# Substitutions in a nanobody against Opitutae Spx

The nanobody covered a surface on the regulatory protein Spx from Opitutae that ran from an arginine-bearing helix and its neighbouring loops across to the C-terminal helix and tail. It was mixed terrain, with long charged side chains next to a stretch of alanines and exposed backbone. All structures and binding effects here came from computer models of the interface, and none were measured.

Target sequence, possibly a single domain of the protein: MSALTFYAHPKCSTCQKARDWLQRHGLAVIEKDIRTTPPSLAELRVMLQGQGGELRRLGNSSGIEYRALGLSAKLATMPEADFLRQLAGNGMLVKRPFLLGAGVALVGFREPAWAAALLKP

Starting nanobody: QVQLVETGGGLVQAGGSLRLSCAASGNIGSIYVMGWYRQAPGKQRELVAAITSRGNTGYADSVQGRFTISRDNAKNAVYLQMNSLTPEDTAVYFCNADVYIDEYYDEWEDYWGQGTQVTVSS

Backbone model:
């Protein structure tokens, strides 16, 4: 299995749940602090494809900065490239945890979805 | 707004088989992933198997190779075929649905069945 990259916020409880889950299942990851090292534009495009082209799934839509910018409303008229550039420039706008690699593209921790993608078939 | 009903539990001798069924009703178009969890006496509830709407599956190590999860999207049902059962498989088995509830804020909820008892005797 190729390396998995795990973008997470160190003080986020959902990220901690995902980190513990990965460890319990022996799944090695390269962890990056999403606050200082947001996913690249290329990584965001791979995630978007993995999320069925749904831009809203990539955004931290309940987050304070995301809501202050009104991004949920603006998405209706915002070009895809502009939204992804905003996310790449500010990791606090990106939905977390954000896990990518080895044909896996997962955003937000949902145990059944992570199990279906990461555990043996 | 999603309701899950399990059937198929019971008492079986070690080495035997059972098939659990879970039927979903209500706002089923929002179901993304379905699965089975189990809880043995005195233990935490644990994931057994999960299946996506596209048929991708994942299994806990303890059941891999013995249990098979499957899904009938037309009937909105998920099944767990349990073979080569041992007393350590004794637990209440719960059906779970992971549901996407709010596109605007990208919100998700879990729905759970009431559980069905599986007891494996030696």
């Amino acid at each position: 299995m190729s390396a998995l990259t795990f973008y997470a916020h160190p003080k986020c409880s959902t990220c901690q749940k995902a980190r513990d889950w990965l460890q319990r299942h022996g799944l090695a990851v390269i962890e990056k602090d999403i606050r200082t090292t947001p996913p690249s534009l290329a990584e965001l495009r791979v995630m978007l494809q993995g999320q069925g082209g749904e831009l809203r799934r990539l955004g931290n839509s309940s987050g304070i900065e995301y809501r202050a910018l009104g991004l949920s409303a603006k998405l209706a008229t915002m070009p895809e490239a502009d939204f992804l550039r905003q996310l790449a420039g500010n990791g606090m706008l990106v939905k977390r945890p954000f896990l990518l690699g080895a044909g896996v593209a997962l955003v937000g921790f949902r145990e059944p979805a992570w199990a279906a993608a990461l555990l043996k078939p | 707004q999603v309701q899950l009903v399990e059937t198929g539990g019971g008492l079986v001798q070690a080495g035997g088989s059972l098939r659990l069924s879970c039927a979903a009703s209500g706002n089923i178009g929002s179901i993304y992933v379905m699965g089975w969890y189990r809880q043995a006496p005195g233990k935490q509830r644990e994931l057994v198997a999960a299946i996506t709407s596209r048929g991708n599956t994942g299994y806990a190590d303890s059941v891999q190779g013995r249990f098979t999860i499957s899904r009938d999207n037309a009937k909105n049902a998920v099944y767990l075929q349990m073979n080569s059962l041992t007393p350590e498989d004794t637990a209440v088995y719960f059906c779970n649905a992971d549901v996407y509830i709010d596109e605007y804020y990208d919100e998700w909820e879990d729905y759970w069945g009431q559980g069905t008892q599986v007891t494996v005797s030696s």

Numbering is sequential along each chain and does not follow an antibody scheme. Every substitution was in the binder. Each variant was built on and compared with the template, meaning the best design up to that point.

In the starting model, binder V33, A50, L47 and Y37 lay against the target's C-terminal helix, with Y37 hydrogen bonding to target E111. Binder Y59 and Q64 held the tail at target K120 and P121. In CDR3, D98 and D110 formed salt bridges with target R110, while W108 rested against target R57 and R110.

## CDR1 and the loop contacts

The first variant was Y32E, and its predicted binding came out better than that of the starting design. The CDR1 tyrosine had only grazed target R57, whereas the glutamate formed a salt bridge with it. Elsewhere, a backbone hydrogen bond from binder Y104 to target S72 disappeared. Placing a carboxylate beside a positively charged arginine was probably worth more than that loss. This variant became the template.

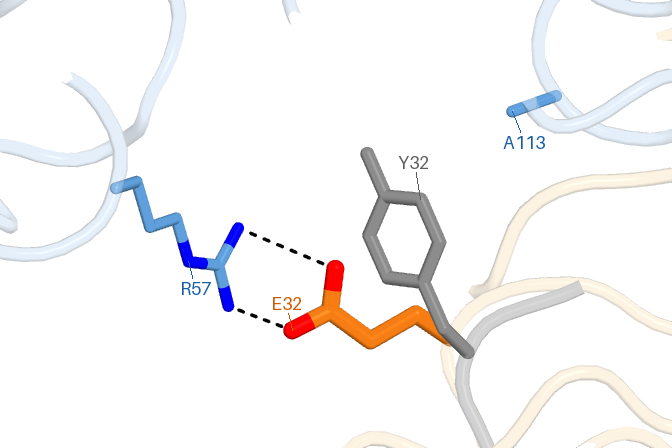
Y32E near target R57 and A113, with the old side chain in gray, the new one in orange and the target's residues in blue. These views use one predicted model apiece and draw its polar contacts as dashes; some don't hold up in repeat predictions, and the text doesn't count them.

Next came N56R, D102N and Y105I together. Judged against the template, they conferred improved predicted binding. In CDR2, binder N56 had hardly reached target A116, but the arginine lay against target A116 and A117 and hydrogen bonded to their backbone. Arginine suits such a site, since its long stem can cover alanines while its tip donates hydrogen bonds to carbonyls near the end of a helix.

In CDR3, position 102 had no lasting target contact before or after, and I105 kept the backbone hydrogen bond that Y105 had made to target S61. N56R was therefore the likeliest contributor, although it was never tested alone. All three substitutions were carried into the template.

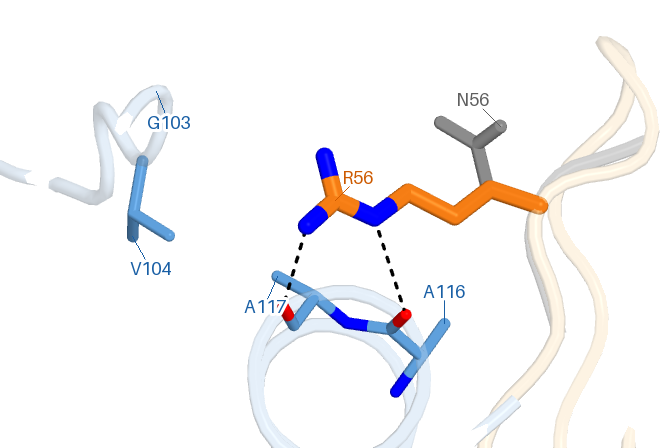
N56R with target G103, V104, A116 and A117.

## The CDR2 strand and the CDR3 loop

I'd call the combination of T57A, Y104E and W108H a loser for predicted binding. Binder position 57 in CDR2 skimmed target A116 and the tail as either threonine or alanine. In CDR3, Y104 had brushed target R56 and S72, and the glutamate brushed only R56, without forming a salt bridge. H108 still lay against target R110, as the tryptophan had. The smaller ring may have covered that arginine less well, but the contacts changed too little to explain the result. The template stayed as it was.

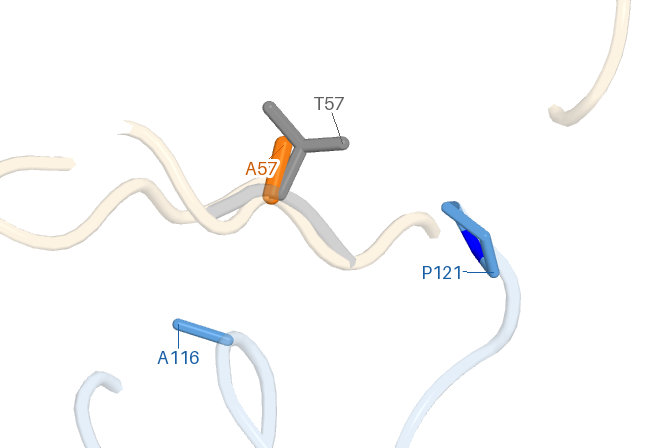
T57A beside target A116 and P121.

Honestly, the variant with G58Y, Y59R and D106E looked like a big step backward in the predictions. Binder G58 had sat lightly against the end of the target's helix, and the tyrosine pressed onto target A115, A116 and L119. Next door, R59 lost the backbone-to-backbone hydrogen bond to target K120 and the snug contact with P121 that Y59 had provided.

In CDR3, D106 had leaned on target R57 and formed a salt bridge with K95. The longer glutamate instead paired with target R56 and hydrogen bonded to S61 and S72. Other binder residues shifted too: L47 moved from target A115 to P112, Q64 came off K120, and I105 lost its bond to S61. My reading was that the new contacts came at the cost of a disturbed fit, though no single substitution could be blamed. None was kept.

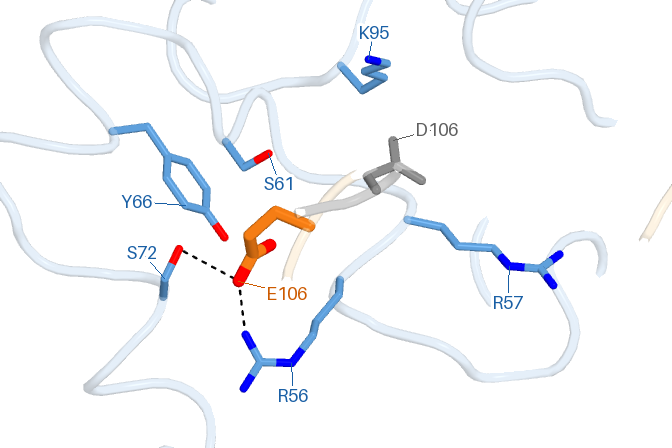
D106E among target R56, R57, S61, Y66, S72 and K95.

With T57A alone, predicted binding was about equivalent to the template's. Alanine made the same glancing contacts with target A116, L119, K120 and P121 as threonine, and binder R56 picked up a hydrogen bond to the backbone of target L119. The threonine hydroxyl apparently contributed little, which pointed toward Y104E, W108H or both as the cause of the earlier drop. The template kept T57.

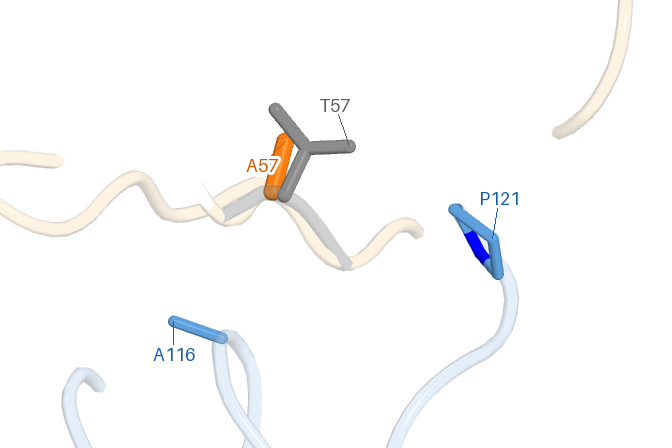
T57A on its own, next to target A116 and P121.

Measured only in the model against the template, E103P with Y104E and W108H conferred diminished binding. Binder E103 had sat near the like charge of target E54, and proline removed that pairing while just reaching target R56. E104 grazed target R56 and S72 much as the tyrosine had, and H108 stayed on target R110. Again the contacts offered no clear explanation, but Y104E and W108H had now appeared together in two weaker variants. This set was dropped.

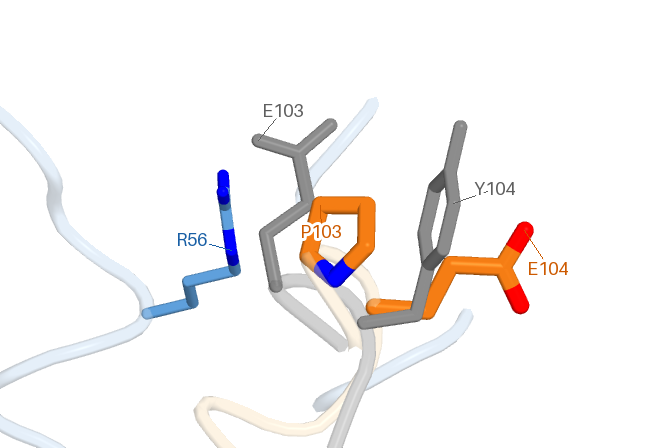
Y104E and E103P near target R56.

I'd call I101V neutral for predicted binding. Neither isoleucine nor valine at this CDR3 position kept up any contact with the target, so trimming a methyl group presumably left the interface alone. The template retained I101.

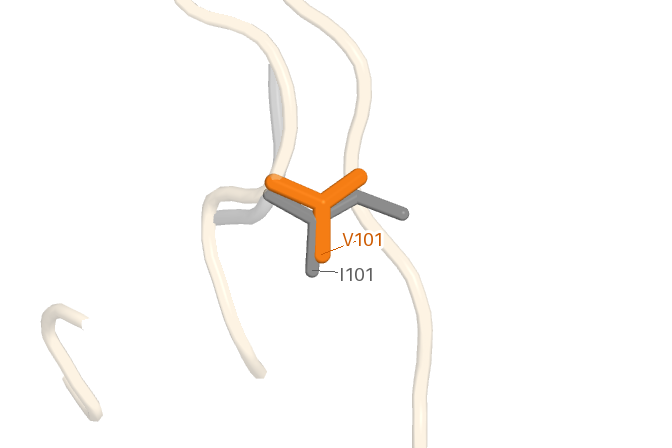
I101V, with no target residue near enough to be drawn.

The variant carrying E32Q, T52F and R56F looked like a major setback for predicted binding. It could not be placed on the target with confidence, so its new contacts were unknown. In the template, binder E32 paired with target R57, T52 lightly touched target A116, and binder R56 bonded to the backbone of target A116 and A117. Glutamine cannot form a salt bridge, a phenylalanine side chain cannot donate those hydrogen bonds, and a ring at position 52 might have crowded the helix. Any of these could have mattered, and the variant was set aside.

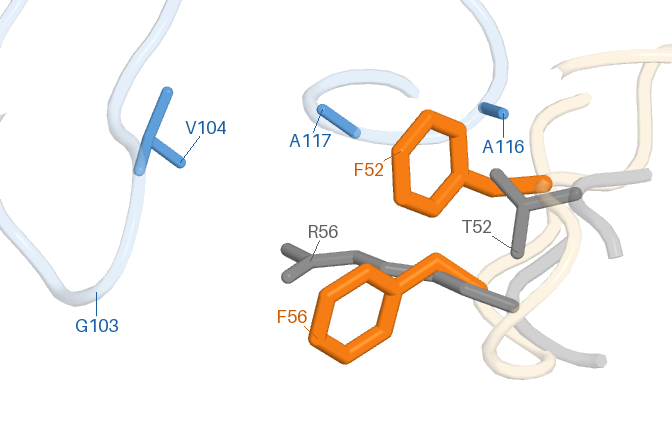
R56F and T52F with target G103, V104, A116 and A117.

For E103P by itself, the computed result was roughly level with the template. Proline again removed the negative charge near target E54 and made only a faint contact with target R56. That repulsion seemed to cost little, unless proline brought an offsetting penalty. The result also strengthened the case against the Y104E and W108H pair, without separating the two. E103 stayed.

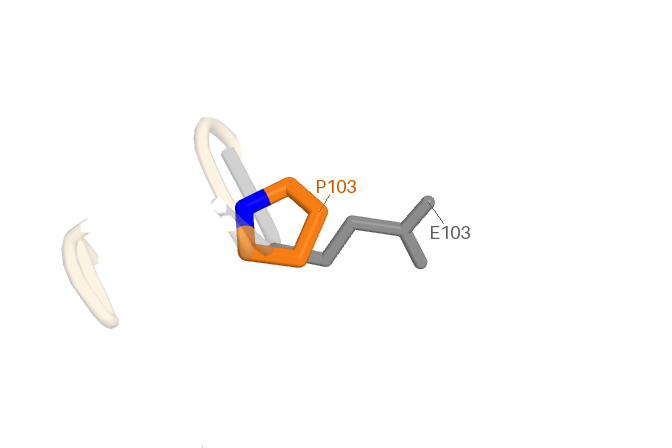
E103P, with no target residue within drawing range.

## CDR2 along the target's tail

Relative to the template, V33N, Y59W and Y100N conferred greatly diminished predicted binding. N33 in CDR1 still sat on target P112 and A113, but it put a polar amide against a nonpolar patch that had suited valine. W59 stayed on target P121, while its backbone hydrogen bond moved from target K120 to L119. In CDR3, N100 gave up the tyrosine's contact with target R57.

Binder R56 also lost its hold on target A116 and ended up near the like charge of K120, and binder L47 left target A115. This suggested that CDR2 had slipped along the tail, though the responsible substitution was not isolated. The template was unchanged.

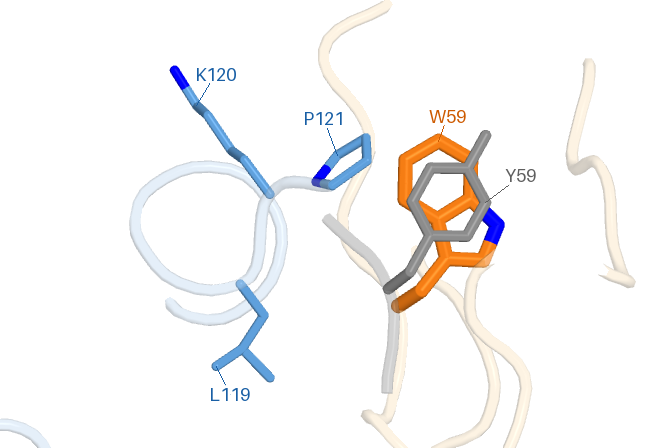
Y59W beside target L119, K120 and P121.

I'd call T57Y with G58N and D110Q a heavy loser in the predictions. No reliable binding pose emerged. Binder T57 and G58 had lightly touched the target where its helix ran into the tail, so larger side chains there may have lacked room. D110Q removed a negative charge near target R110, although by this stage the aspartate made only marginal contact with it. These substitutions were not carried forward.

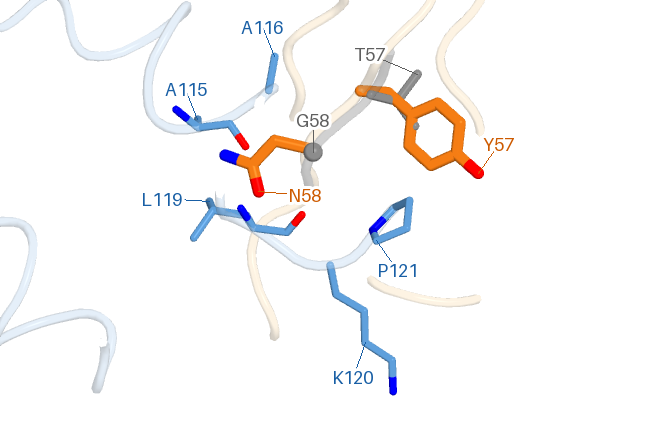
G58N and T57Y laid onto the earlier design's pose, with target A115, A116, L119, K120 and P121.

Honestly, G58P alone looked like a large step backward for predicted binding. It too gave no trustworthy pose. The glycine had lain close to target A115, A116, L119 and K120, just ahead of the backbone bond made by binder Y59. Proline adds bulk, restricts the backbone and removes an amide hydrogen. Since the variants with tyrosine or asparagine here had also fared badly, I inferred a need for glycine's small size or flexibility, though only proline was tested alone. G58 remained.

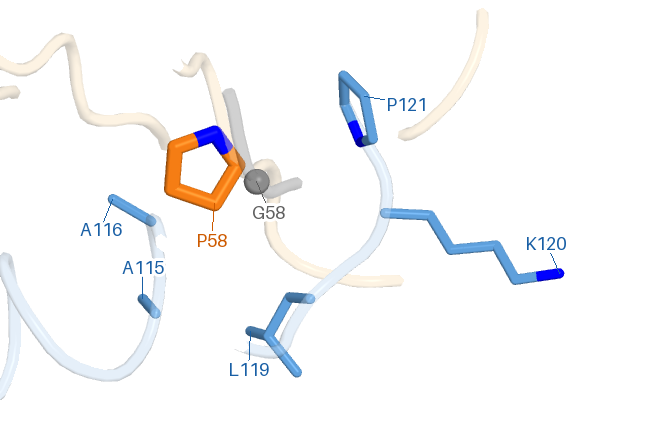
G58P with target A115, A116, L119, K120 and P121.

Y59M came out about equivalent to the template in modelled binding. Methionine preserved both the backbone-to-backbone hydrogen bond with target K120 and the contact with P121, and binder Q64 gained a hydrogen bond to the K120 backbone. An aromatic ring was apparently unnecessary. Keeping the backbone pairing may have mattered more, as the arginine and tryptophan variants had both lost it. The template kept Y59.

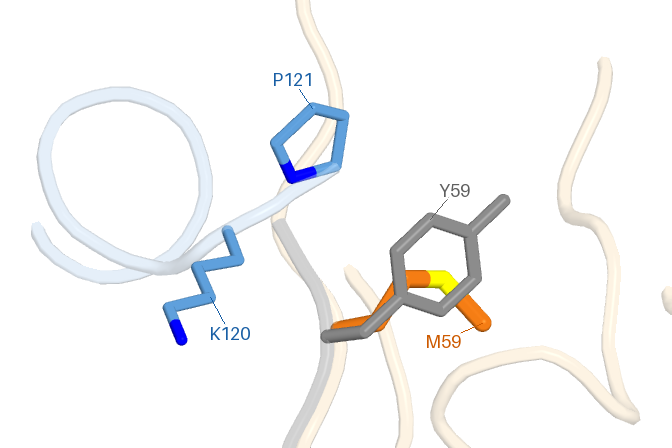
Y59M next to target K120 and P121.

Judged against the template, S53N, T57A and Y100L conferred no real change in predicted binding. Binder position 53 in CDR2 stayed clear of the target, and A57 again skimmed the helix end and tail. L100 lost the tyrosine's contact with target R57, so that contact appeared dispensable, and its loss was probably not the main problem in the variant containing Y100N. Nothing was adopted.

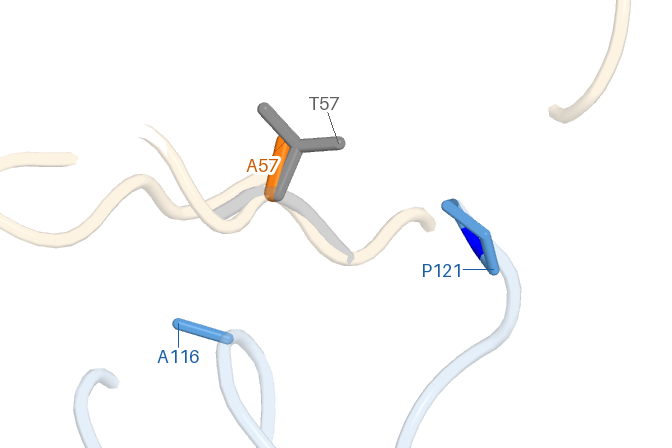
T57A in this combination, near target A116 and P121.

## The middle of CDR3

I'd call Y104L neutral as far as predicted binding went. Leucine brushed target R56 and S72 just as tyrosine had, suggesting that the ring did little here. That left open whether glutamate at this position or the loss of binder W108 had hurt the earlier variants. Y104 was retained.

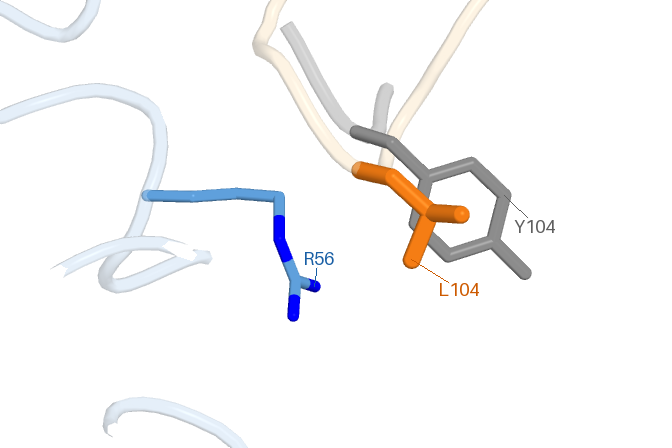
Y104L near target R56.

Honestly, E103D looked like a wash in the predictions. The shorter aspartate no longer approached target E54 and had no persistent target contact, while binder I105 lost its backbone hydrogen bond to target S61. Either both effects were small or they cancelled, and the template stayed the same.

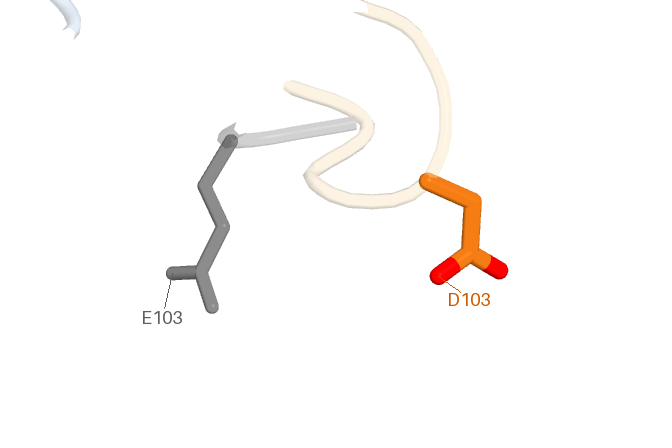
E103D with the old binder laid onto the new pose and no target residue close enough to be drawn.

## What this surface wants from a binder

The best design overall carried Y32E, N56R, D102N and Y105I. Its predicted binding was far better than the starting nanobody's, and its interface was modelled with confidence.

Final sequence: QVQLVETGGGLVQAGGSLRLSCAASGNIGSIEVMGWYRQAPGKQRELVAAITSRGRTGYADSVQGRFTISRDNAKNAVYLQMNSLTPEDTAVYFCNADVYINEYIDEWEDYWGQGTQVTVSS

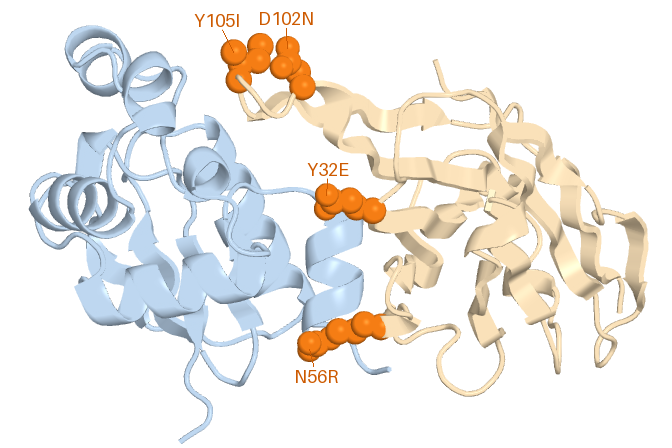
The whole final complex, with the target in pale blue, the binder in pale orange and the side chains that differ from the start as orange spheres.

The predictions favored acidic binder residues facing the target's basic ones: E32 at R57, D98 at R110 and D106 at K95. Of these, only E32 was supported by a single substitution. They also favored arginine at binder position 56, reaching the backbone of target A116 and A117, though that gain came as part of a set.

Along the target's C-terminal helix, the best model used nonpolar binder residues V33, L47 and A50, with Y37 bonding to target E111. At the tail, the predictions favored a small residue at binder position 57, glycine at 58, and tyrosine or methionine at 59, with its backbone paired to target K120 and binder Q64 alongside. Binder positions 53, 100, 101, 103 and 104 each accepted at least one replacement without predicted gain or loss.

The changes to avoid, on these predictions, were proline at binder position 58 and probably any added bulk at 57 or 58, the pairing of Y104E with W108H, and combinations that stripped out binder E32 and R56 or shifted the backbone pairing at the tail. Extra contacts did not make a design better when the established ones were lost along the way.